The target was a DUF465 domain-containing protein from Gammaproteobacteria.

Target sequence: MGISNHELHNEFPQFGELIDELRKNDPTFQHHFRQYAELDQEIEGLERRDAPIGDDQLHQMKQQRLQLKDDLYKTLVKKSNGAT

Starting nanobody, numbered sequentially rather than by an antibody scheme: EVQLVESGGGVVQPGRSLRLSCAASGFTISNTSMHWVRQAPGKGLEWIGNIDIGGNKNYNPSLKSLVTISRDDSTNTLYLQMNSLRAEDTAIYYCARPFLLINSPPGDLKGLPYWGKGTLVTVSS

All structures and binding changes here were predicted by a model, and none was measured.

Round 1 paired F99D with L100F in the binder's CDR3 and was predicted to weaken binding. In the starting baseline, F99 lay against target L46, I53, Q57 and M61, while L100 met target E38, L39 and E42 and hydrogen-bonded to E42 through its backbone. The variant could not be placed reliably. A charge in the largely hydrophobic patch around position 99 was a plausible cause, though the bulkier F100 may have contributed.

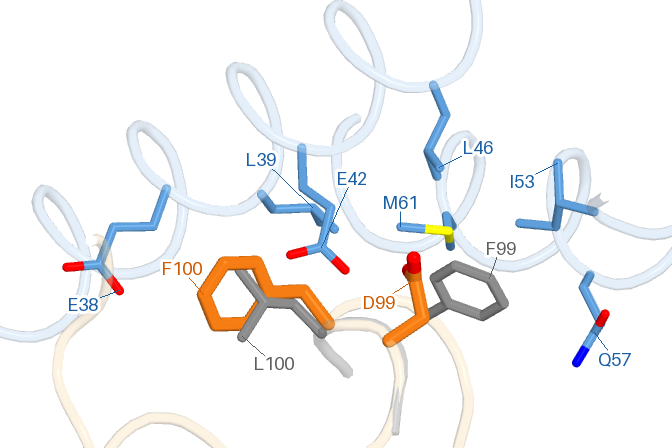
F99D and L100F overlaid on the baseline pose, with old side chains gray, new ones orange, and target residues, including L39, E42, L46 and M61, blue. Throughout, dashed lines are the polar contacts of just the one model drawn; the text goes by what most predictions agree on, which may be fewer bonds.

Round 2, F27R in CDR1, left predicted binding about the same. F27 had only grazed target E38, whereas R27 rested against it, hydrogen-bonded to target Q41 and formed a salt bridge with E42. The cost of desolvating and ordering an arginine may have offset these contacts. The baseline kept F27.

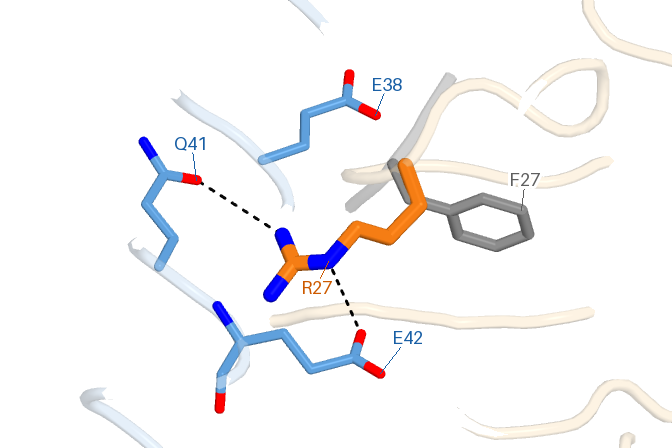
F27R beside target E38, Q41 and E42.

In round 3, F99K with L101Y underperformed in silico. Binder L101 had touched target L39 and made a backbone hydrogen bond to Q64, but the variant had no dependable pose for comparison. Lysine probably suited the hydrophobic surroundings of F99 poorly, although its effect could not be separated from the tyrosine's.

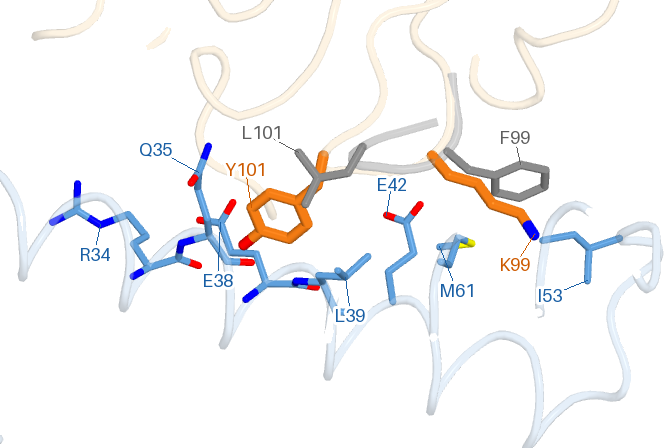
F99K and L101Y overlaid on the baseline pose, near target Q35, L39, I53 and M61.

Round 4 tried L101I, which ranked level with the baseline and was not kept. Isoleucine still touched target L39 and traded the backbone hydrogen bond to Q64 for packing against that residue. Neither that bond nor leucine's exact shape seemed essential.

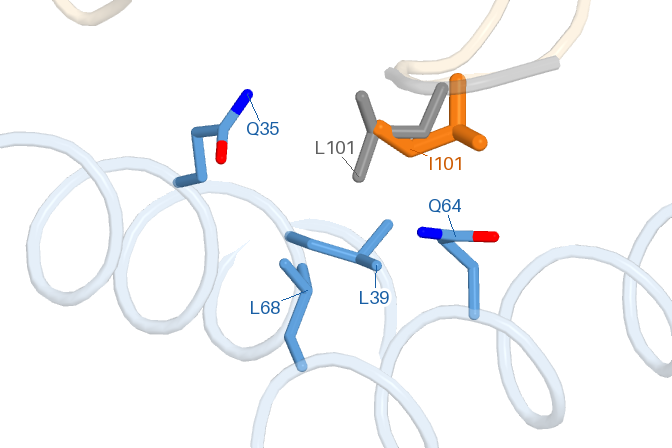
L101I with target Q35, L39, Q64 and L68.

Y114K, in round 5, was predicted to diminish binding. This CDR3 tyrosine had leaned on target E42, and with lysine the model found no convincing arrangement. Although lysine could in principle pair with the glutamate, the ring's broad surface appeared more useful here than an opposite charge.

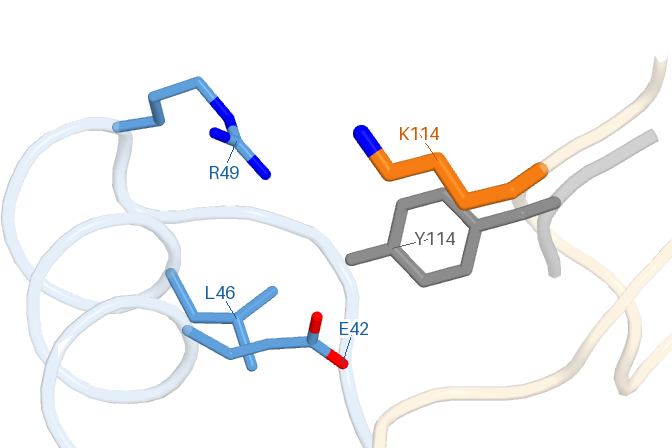
Y114K near target E42, L46 and R49.

Round 6 introduced N31E in CDR1, and the variant ranked lower. Binder N31 had contacted target Q35 and hydrogen-bonded to E38; the glutamate's placement was uncertain. Replacing a hydrogen-bond donor with a negative charge beside E38 probably caused repulsion.

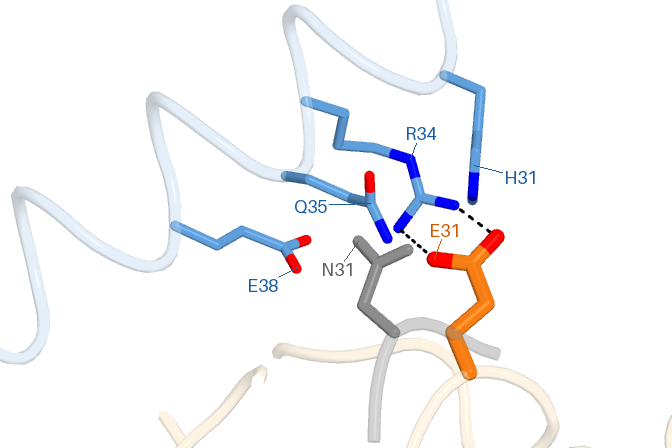
N31E with target H31, R34, Q35 and E38.

Round 7 combined I102T and Y114S and underperformed in silico. Binder I102 had nestled against Q57, Q60 and M61 on a target helix, and Y114 against E42. No trustworthy pose emerged. Both replacements were smaller, hydroxyl-bearing side chains, so lost packing at either site could have been responsible.

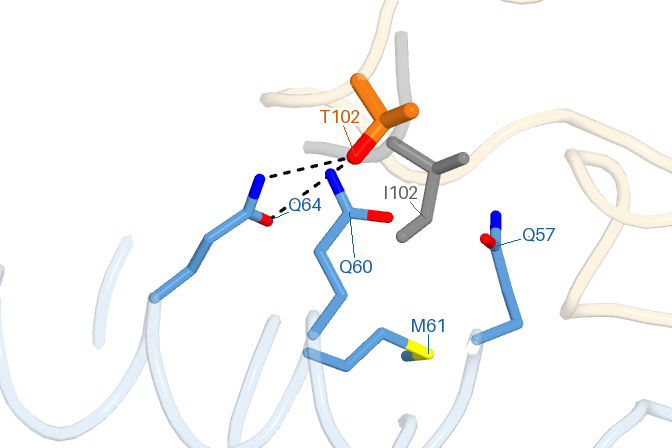
I102T beside target Q57, Q60, M61 and Q64.

In round 8, F27I made no appreciable difference to predicted binding. Like phenylalanine, isoleucine only brushed target E38. A salt bridge appeared elsewhere, between binder E1 and target R49, without evident benefit. The starting design remained the baseline.

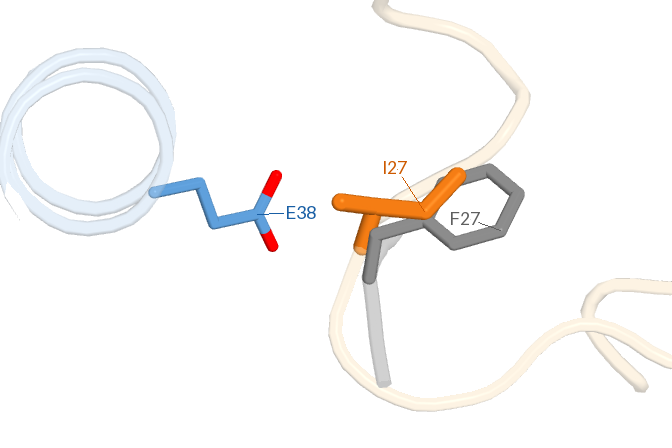
F27I near target E38.

Round 9 brought together S33G in CDR1 and F99Y in CDR3, and was predicted to strengthen binding. Binder position 33 had no persistent target contact before or after, and Y99 covered the same target residues as F99: L46, I53, Q57 and M61. The contacts therefore did not explain the gain. Glycine might have eased the loop conformation, or tyrosine might have suited the patch's polar edge. Both mutations entered the baseline.

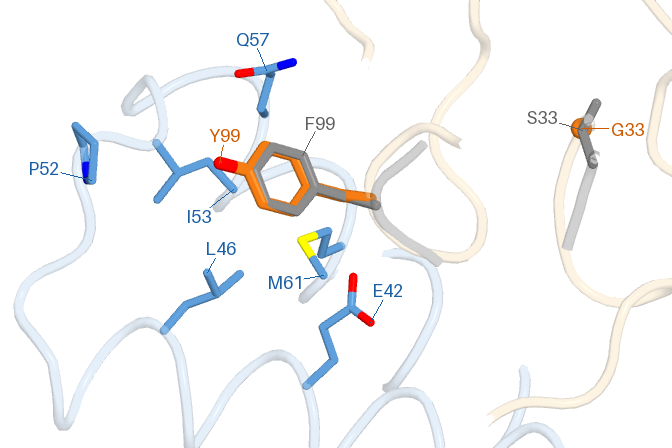
S33G and F99Y, with target residues including L46, I53, Q57 and M61.

Round 10 tested Y99L alone, which ranked below the new baseline. Tyrosine had spanned the target patch formed by L46, I53, Q57 and M61, while the leucine variant could not be positioned with confidence. Hydrophobicity alone seemed insufficient, suggesting that the site favored the reach and flat face of an aromatic ring.

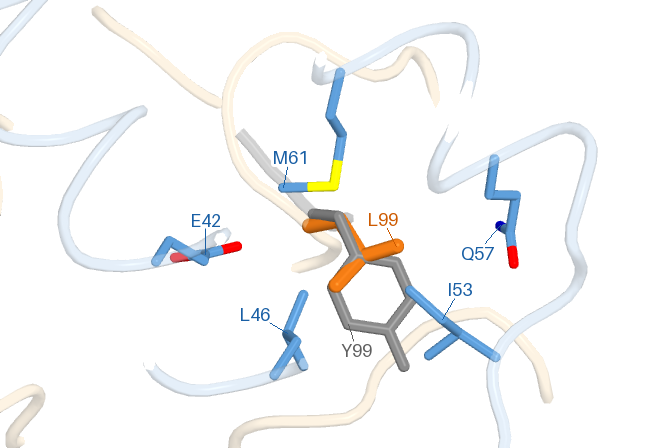
Y99L among target E42, L46, I53, Q57 and M61.

N31F, in round 11, was predicted to boost binding. In the baseline, binder N31 hydrogen-bonded to target Q35 and E38 and packed against Q35. Phenylalanine gave up those bonds but lay along the target helix, across H31, R34, Q35 and E38. These polar residues also offer nonpolar carbon surface, and covering it probably outweighed the lost bonds. F31 was carried forward.

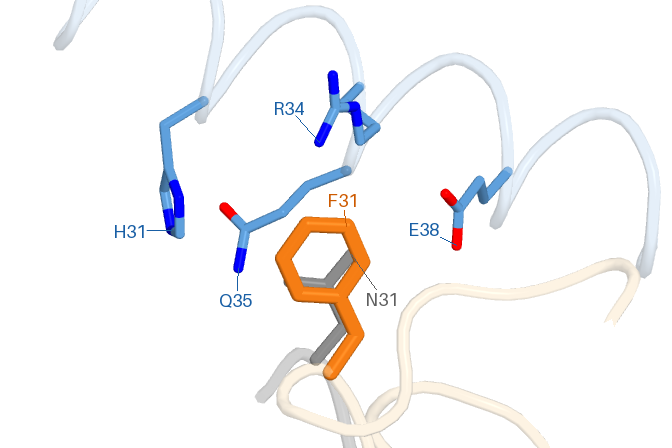
N31F with target H31, R34, Q35 and E38.

Round 12, F31L with Y99Q, ranked far lower. It removed both the binder ring lying along target H31 to E38 and the ring against L46, I53, Q57 and M61, and the model settled on no reliable complex. Lost aromatic packing was a likely cause, with each mutation's share unknown.

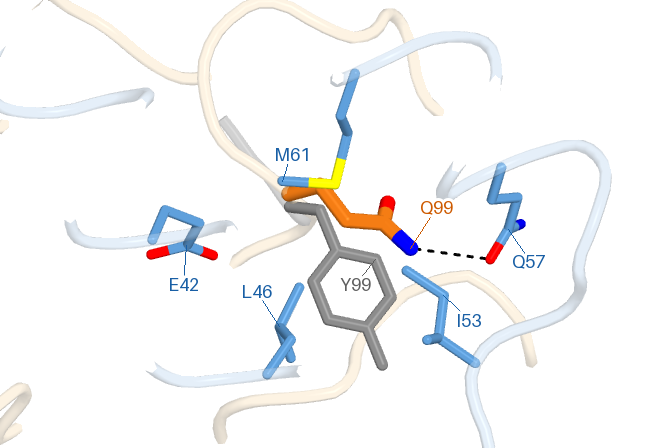
Y99Q near target E42, L46, I53, Q57 and M61.

In round 13, L101G outperformed the baseline in silico. Binder L101 had been resting on target L39 and Q64, whereas glycine only skimmed L39, Q60 and Q64. Reduced contact did not account for the improvement, but glycine's backbone freedom may have let its CDR3 neighbors seat better. G101 joined the baseline.

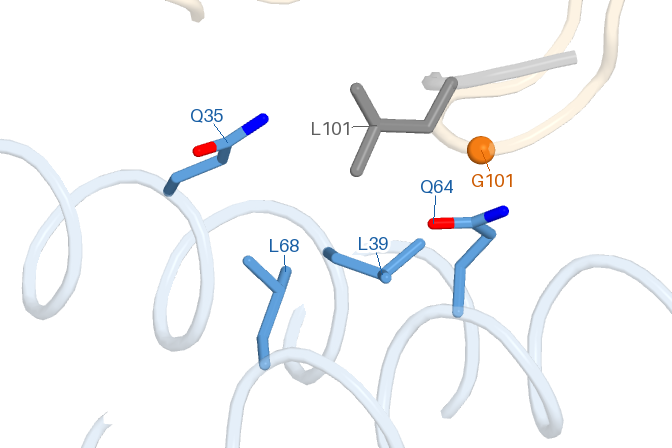
L101G beside target Q35, L39, Q64 and L68.

Round 14 paired P98N with L100N and was predicted to weaken binding. Binder position 98 lost its faint contact with target E42. N100 retained packing with target L39 and E42 and the backbone hydrogen bond, but no longer met E38, and binder Y114 also lost its packing against E42. The loss of leucine's nonpolar surface, proline's rigidity or both may have loosened the loop.

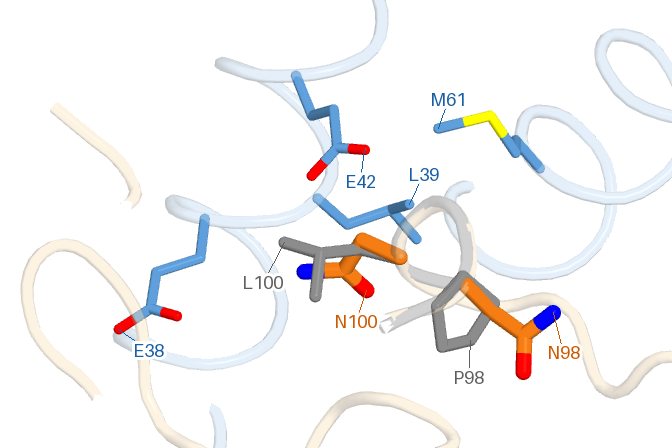
P98N and L100N with target E38, L39, E42 and M61.

Y99T and L100I, in round 15, were predicted to diminish binding sharply. T99 touched target E42 and M61 but lost L46, I53 and Q57, while I100 kept the backbone bond to E42 and lost E38. Binder I102 shifted from target Q60 to I53, and Y114 no longer rested on E42. A new backbone hydrogen bond from binder G101 to target Q64 did not compensate. The two β-branched residues seemed to fit this surface poorly, though neither was tested alone.

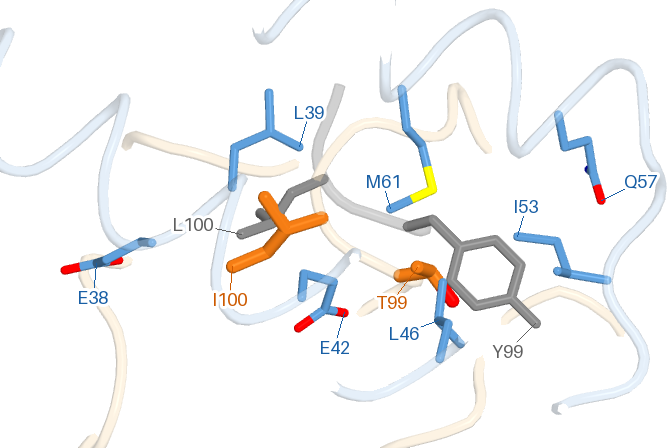
Y99T and L100I among target E38, L39, E42, L46, I53, Q57 and M61.

Round 16 combined F27H with Y99N and underperformed by a wide margin in silico. H27 made the same glancing contact with target E38 as F27, whereas N99 kept only M61 of the tyrosine's target partners. Since position 27 had tolerated other substitutions, the missing ring at 99 was the likelier cause. Neither mutation was kept.

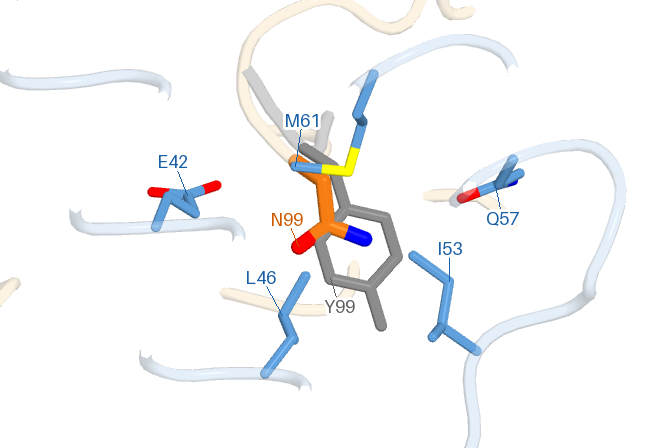
Y99N with target E42, L46, I53, Q57 and M61.

The best design was the round 13 baseline, carrying N31F, S33G, F99Y and L101G. It ranked far higher than the start, and its predicted interface was moderately confident.

Final sequence: EVQLVESGGGVVQPGRSLRLSCAASGFTISFTGMHWVRQAPGKGLEWIGNIDIGGNKNYNPSLKSLVTISRDDSTNTLYLQMNSLRAEDTAIYYCARPYLGINSPPGDLKGLPYWGKGTLVTVSS

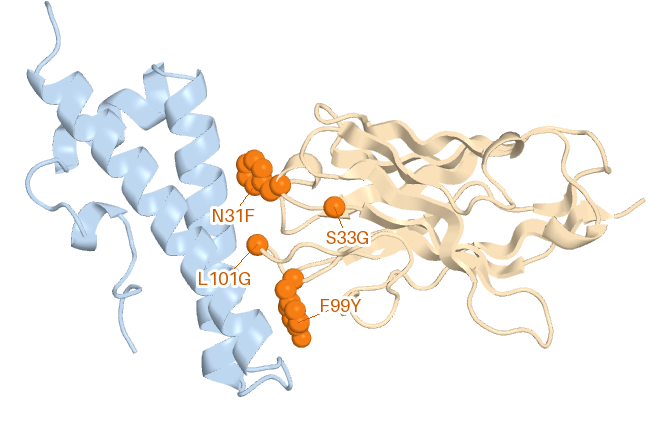
The final complex, with the target pale blue, the binder pale orange and side chains that differ from the start as orange spheres.

Overall, the predictions favored a binder with two aromatic anchors: phenylalanine at 31, along the target helix from H31 to E38, and a ring at 99, against target L46, I53, Q57 and M61. Tyrosine at 99 did best, though it arrived together with G33. Glycine was preferred at 101, and Y114 was favored over lysine beside target E42. Nonpolar L100 and I102 appeared worth retaining, but were changed only in pairs. Binder T28 hydrogen-bonded to target E38 and binder R97 formed a salt bridge with E42; neither was varied.

The predictions disfavored an acidic residue at binder position 31 and every variant lacking a ring at 99 or 114. Extra polar contacts from position 27 brought no computed benefit, suggesting that well-fitted packing mattered more on this target than additional charge pairs.